An aspartate on a loop, flanked by greasy side chains, was the landmark of this site. It belonged to our target, a Rid family hydrolase from Actinomycetes. No assay stands behind what follows: every structure and every binding outcome came from a model's predictions.

Here is the target: MPTHPSVPGYLGESVFDTFAFAQTVVVGDTVHLSGMTPLRGEVDALELVCPGDLRGQTEFELDVLKRSLEEVGARLADVVSVTVYTTDIDALTEHADLFRAYFGSAAPAATWVQVSRLLHPGQLIEITAIAVRR

And here is the starting design, an 87-residue helical minibinder: RTPEEALRSFLERMGGPEETVQRGVEILREAEAEFPDASIEELKEERREVFALASGSSGLSAAERQRLNLRVIVLSILIQAKKRAQQ

Structure prediction before any mutation:
């Protein structure tokens, strides 16, 4: 199964190596993406993107999703399933326009859920996805 | 930034209690003493062995498993430090 590292400006190789995961795993035409986070850099200099800014973190993660798909020959229109984890579901619903902007008329199956916390204390949202290439 | 500063920053930002941070620093100092001249490839090989031990071994206590998991992080910090020194 081919796996792919992250894109520039996101998590570095040391993060994937330390925690034994990949940004994408391709099985046939199915693309499995690890949960996107608002973090970037290498394990020794990890940086939180847009602290306190749910919209900024959402936009960063959707951009990472788009670029990760492009690395494996897929597009946002190929996304069939999205799961969104947030620490504040009421705040997230105010930003539904971002999801409409990224997915447009090719709406994926979707789950949105509130959780008590995410891995990094300043992380407000994590997005995971599955895509099927055409 | 020193390896100790990087390790402390990582563990603290991930919500680790001070006890865990101090244990990580102890493991870092041990690794620095064990591998003063190791290449990046030698450190990567050691990390793979620690992964295998933490994942496959039965009979590890929770404390032993935590120590191995911290050692993986420590080795990754040392690998990054060595990469930065080569640039």
């Amino acid at each position: 199964m081919p796996t792919h590292p992250s894109v520039p400006g996101y998590l570095g190789e040391s993060v994937f190596d330390t925690f034994a995961f990949a940004q994408t795993v391709v099985v046939g035409d199915t693309v499995h993406l690890s949960g996107m986070t608002p973090l970037r850099g290498e394990v020794d200099a990890l940086e939180l993107v847009c602290p306190g800014d749910l919209r900024g973190q959402t936009e960063f993660e959707l951009d990472v999703l788009k670029r990760s798909l492009e690395e494996v020959g897929a597009r946002l229109a190929d996304v069939v399933s999205v799961t969104v984890y947030t620490t504040d579901i009421d705040a997230l619903t105010e930003h539904a326009d971002l999801f409409r902007a990224y997915f447009g008329s090719a709406a994926p199956a979707a789950t949105w859920v509130q959780v008590s916390r995410l891995l990094h204390p300043g992380q407000l949202i994590e997005i995971t996805a599955i895509a099927v290439r055409r | 930034r020193t390896p100790e500063e990087a390790l402390r920053s990582f563990l603290e930002r991930m919500g680790g209690p001070e006890e865990t941070v101090q244990r990580g620093v102890e493991i870092l100092r041990e690794a620095e003493a064990e591998f003063p001249d190791a290449s990046i490839e030698e450190l990567k090989e050691e990390r793979r062995e620690v992964f295998a031990l933490a994942s496959g071994s039965s009979g590890l206590s929770a404390a032993e498993r935590q120590r191995l998991n911290l050692r993986v992080i420590v080795l990754s910090i040392l690998i990054q430090a060595k990469k930065r020194a080569q640039q």

That aspartate was D44, and the binder approached it from helices 1 and 4. Around it lay the target's V43 and L46, a helical stretch carrying D17, T18 and F19, and a loop carrying L119 and H120. Each candidate changed the binder and was compared with the best design so far, which I'll call the reference.

We began with R13Q, which was a better predicted binder. On helix 1, the arginine had only grazed target H120 and P121. Glutamine hydrogen-bonded to H120 and the backbone of L46, so the shorter, neutral side chain apparently suited those partners. This became the reference.

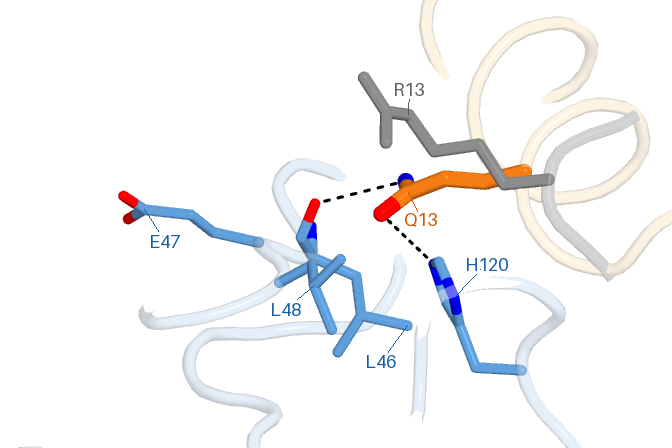
R13Q beside target L46 and H120, with the old side chain gray, the new one orange and the target blue. Throughout, dashed lines are the polar contacts of just the one model drawn; only those that persist from model to model count as bonds in the text.

Q80P was predicted to weaken binding greatly. The helix 4 glutamine had rested against target S14, E42 and D44, and proline kept only D44. Binder I73 also lost target F19. Proline lacks a backbone amide hydrogen and probably disturbed the helix.

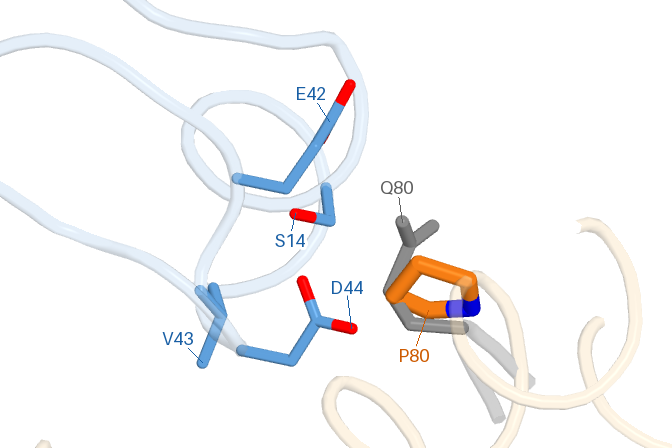
Q80P with target S14, E42, V43 and D44.

Q13M+Q80E gave a poorer predicted binder. Methionine still touched target L46 and H120, but without the hydrogen bonds. Glutamate brought negative charge close to target E42 and D44, and binder K83 lost its salt bridge to target E13. Either change could have been responsible.

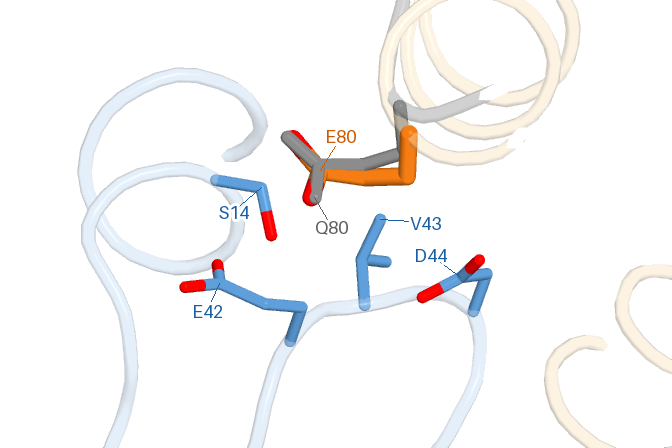
Q80E near target S14, E42, V43 and D44.

R1D+G15W+R47S+K83R was predicted to be very harmful. The binder adopted a different pose, losing the hydrogen bond from position 1 to target D44 and the salt bridges from positions 47 and 83 to target D17 and E13. The new tryptophan met target T18 and the serine met target P51, but no single change could be blamed.

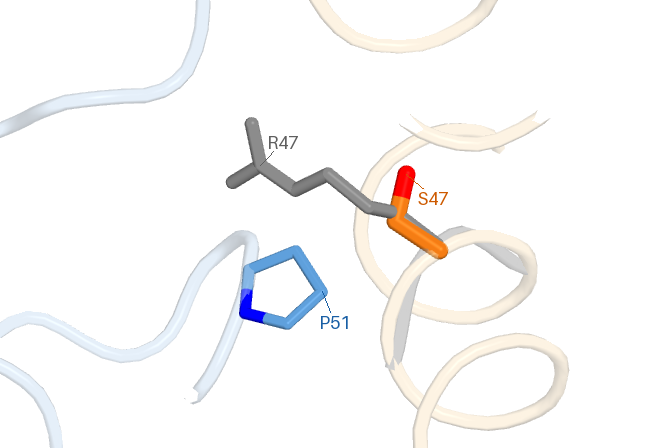
R47S near target P51, with the old binder laid onto the new pose.

R1H was predicted to be harmless, though no gain. The arginine at the binder's tip had hydrogen-bonded to the backbone of target D44, while histidine found no lasting partner. That bond seemed dispensable, and the reference stayed.

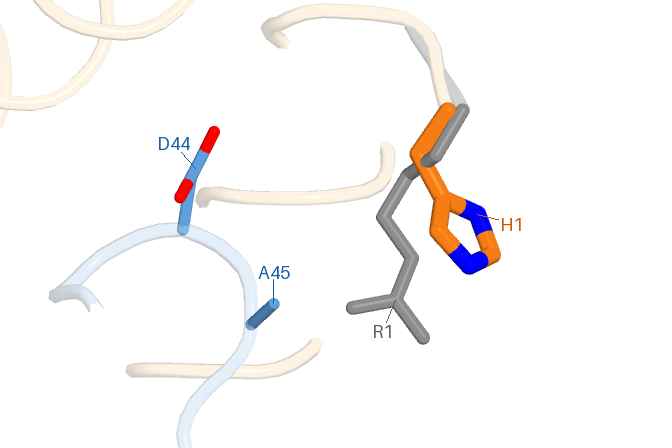
R1H beside target D44 and A45.

With M14F+Q80M, the prediction was stronger binding. On helix 1, M14 had touched target L119, and the broader phenylalanine reached L46 and H120 as well. M80 kept the glutamine's neighbors, target S14, E42 and D44. The ring's wider coverage was a plausible reason, although the changes were not separated. Both entered the reference.

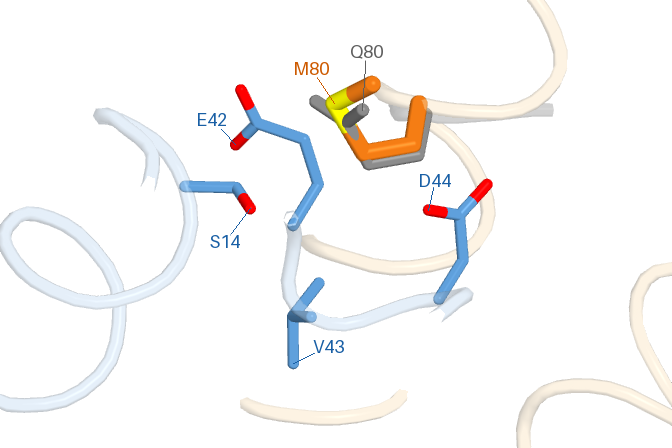
Q80M against target S14, E42, V43 and D44.

A6L+I77M was a poorer predicted binder. Leucine on helix 1 touched target D44, as alanine had. On helix 4, methionine settled against target V43 and D44, which isoleucine had by then only brushed. However, binder R1 lost its hydrogen bond and M80 lost target S14, perhaps because the added bulk crowded the loop.

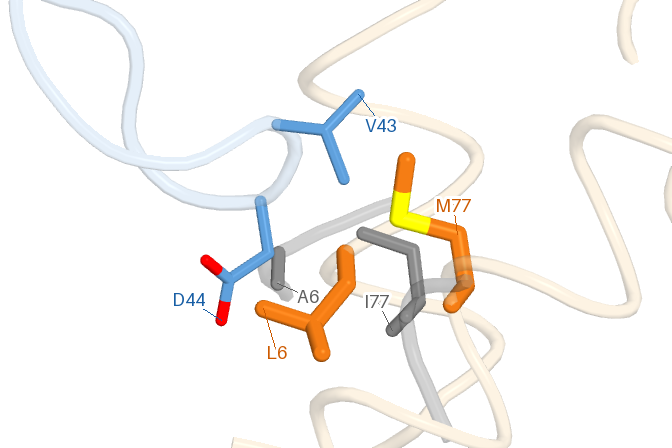
I77M and A6L around target V43 and D44.

F10L+F51H+V72I+I77M was predicted to strengthen binding. On helix 1, leucine kept target L46 but gave up F19 and V43. On helix 3, histidine traded phenylalanine's contact with target T18 and A20 for a hydrogen bond to the T18 backbone. I72 on helix 4 touched T18, as valine had, and M77 again nestled against target V43 and D44. Credit belonged to the set, which became the reference. Its success also hinted that A6L had been the trouble earlier.

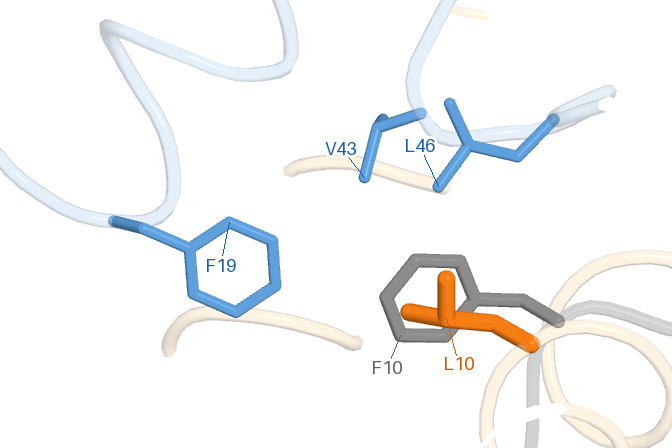
F10L with target F19, V43 and L46.

H51D+M77F produced a much poorer predicted binder. Aspartate lost the hydrogen bond to target T18, and binder R47 and I72 lost their contacts with target D17 and T18. Phenylalanine still touched target V43 and D44. An aspartate side chain normally cannot donate a hydrogen bond, which may have loosened this side, though the rigid ring at 77 could also have contributed.

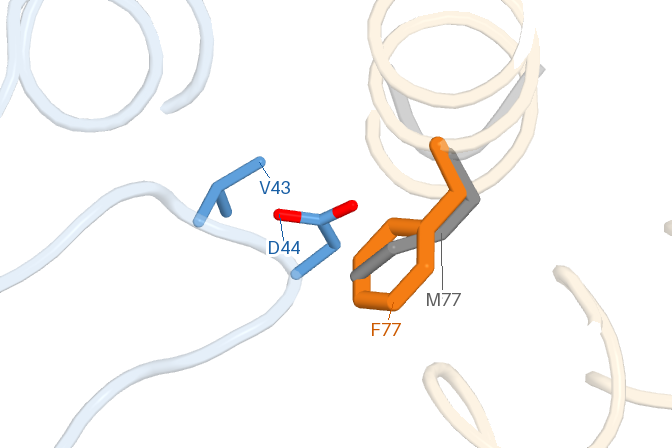
M77F against target V43 and D44.

Q13E left predicted binding about the same. Glutamate kept the hydrogen bond to target H120 and leaned against that residue, but lost the bond to the L46 backbone. Binder L10 also slipped off L46. The histidine seemed the more important partner, and the reference kept glutamine.

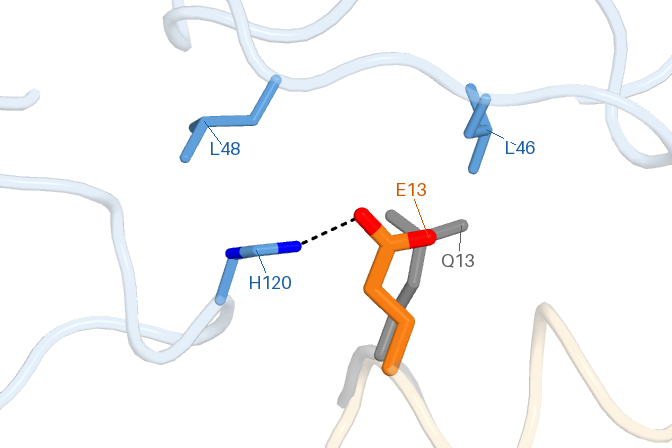
Q13E near target L46, L48 and H120.

F14W+H51Q was predicted to be harmful. Tryptophan kept target L119 and gained F19, but gave up L46 and H120, while binder L10 and Q13 lost their hold on L46. Glutamine bonded to the backbone of target D17 instead of T18. The larger ring may have fitted badly, but the shifted bond was also a suspect.

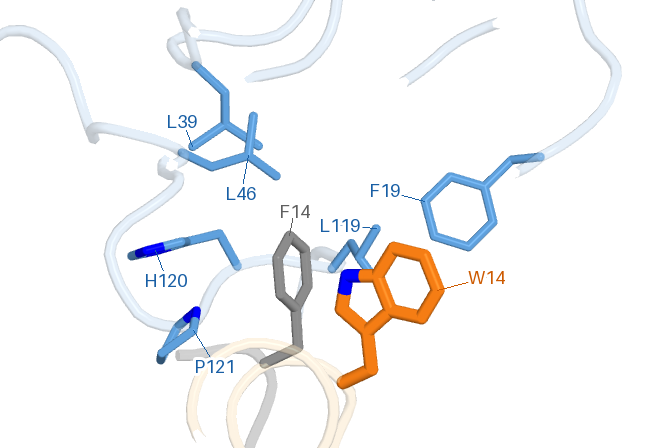
F14W among target F19, L39, L46, L119, H120 and P121.

For R1I+I72M+M77N+M80L, predicted binding was far weaker. I1 lost the hydrogen bond to target D44, M72 only skimmed target T18, and the short, polar N77 hardly reached target V43 and D44. L80 kept the methionine's partners. Since position 1 had tolerated losing its bond before, the looser fit along helix 4 was the likelier cause.

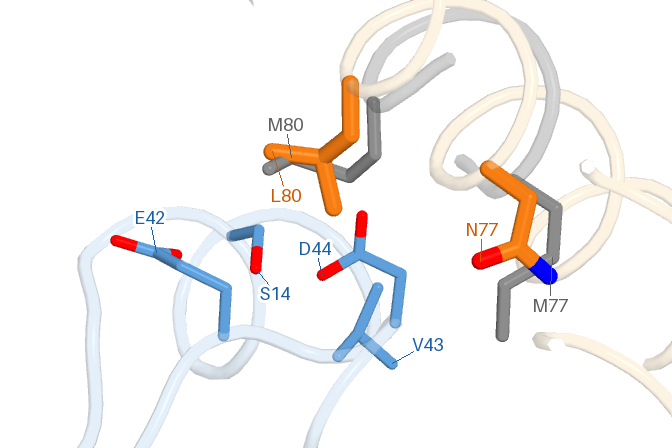
M80L and M77N with target S14, E42, V43 and D44.

R47K was a poorer predicted binder. The helix 3 arginine had lain against target D17, whereas lysine made only glancing contact with D17 and T18. Positive charge alone was apparently not enough, and arginine's reach and flat head group probably mattered.

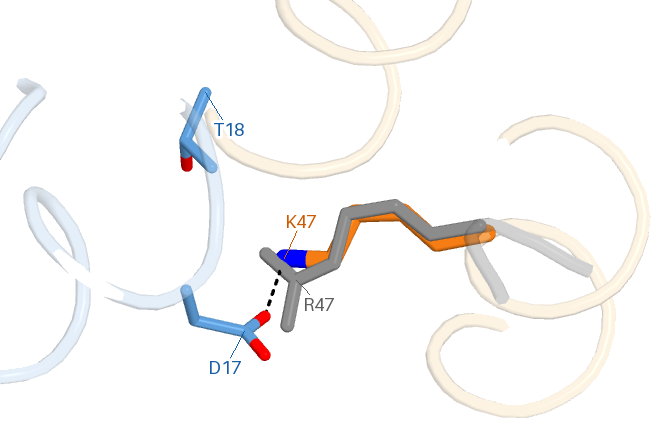
R47K beside target D17 and T18.

L10Y made no real difference to predicted binding. Leucine had touched target L46, and tyrosine added F19 and V43. The extra contact brought no evident benefit, so the reference stood.

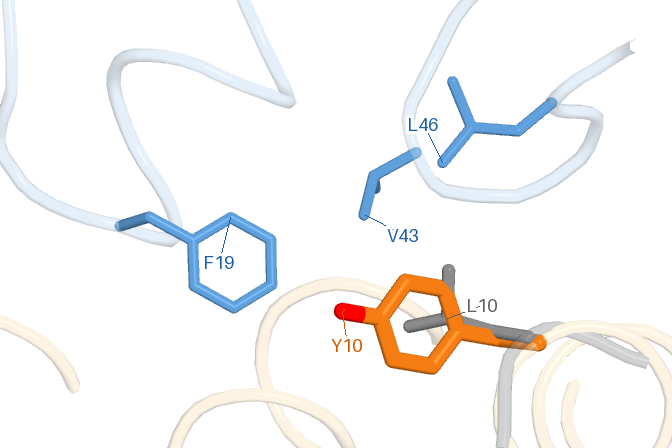
L10Y with target F19, V43 and L46.

L10F+A62P was predicted to be harmless, and no better. Phenylalanine regained target F19 and V43, while position 62 on helix 4 stayed clear of the target with either residue. The reference was kept, and the result suggested that F10L had contributed little to the earlier gain.

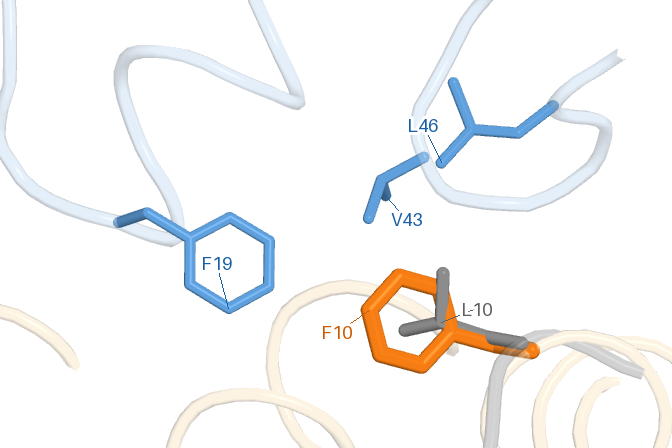
L10F with target F19, V43 and L46.

F14I+S76D was predicted to weaken binding severely. The model could no longer place the binder reliably, so there were no new contacts to read. F14 had covered target L46, L119 and H120, and S76 on helix 4 had hydrogen-bonded to target T18. Losing the ring, or forcing a charge into the serine's place, could each have done it.

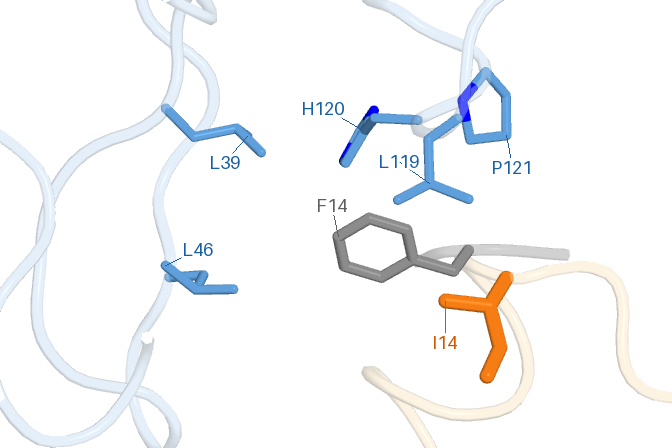
F14I near target L39, L46, L119, H120 and P121, with the variant laid onto the earlier design's pose.

A6S+L10K was a far poorer predicted binder, and its position on the target was also uncertain. A6 had touched target D44, and L10 had touched target L46. Burying a lysine where leucine, phenylalanine and tyrosine had all served was the likely problem, although the serine was never tested alone.

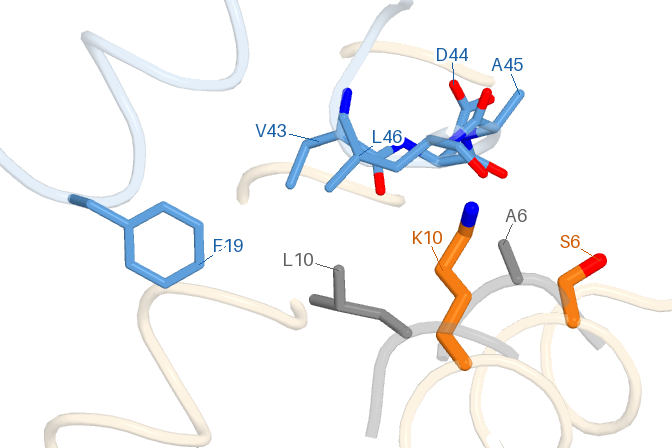
L10K and A6S near target F19, V43, D44, A45 and L46, with the variant laid onto the earlier design's pose.

The best design therefore carried F10L+R13Q+M14F+F51H+V72I+I77M+Q80M. It was a far better predicted binder than the start, with a confidently modelled interface.

Here is its sequence: RTPEEALRSLLEQFGGPEETVQRGVEILREAEAEFPDASIEELKEERREVHALASGSSGLSAAERQRLNLRIIVLSMLIMAKKRAQQ

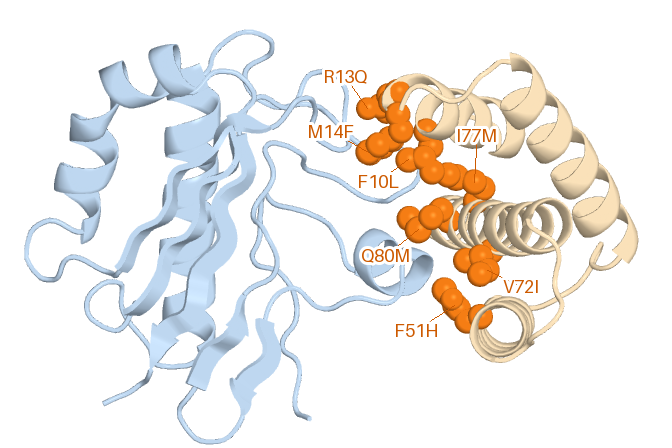
The final complex, with the target pale blue, the binder pale orange and side chains that differ from the start as orange spheres.

So what did this target want? On binder helix 1, the predictions favored leucine or an aromatic at 10 against target L46, glutamine or glutamate at 13 to hydrogen-bond with target H120, and phenylalanine at 14 across target L46, L119 and H120. At target D17 and T18, they favored arginine at 47 and, as part of the best combination, histidine at 51, isoleucine at 72 and serine at 76. Around target V43 and D44, the preferred design had a small alanine at 6 and flexible methionines at 77 and 80, with binder R84 keeping its salt bridge to D44.

The predictions most clearly disfavored proline at 80 and lysine at 47. With less certainty, since these came with other changes, they also argued against lysine at 10, tryptophan or isoleucine at 14, asparagine or phenylalanine at 77, and negative charge at 51, 76 or 80, facing a site that was already acidic.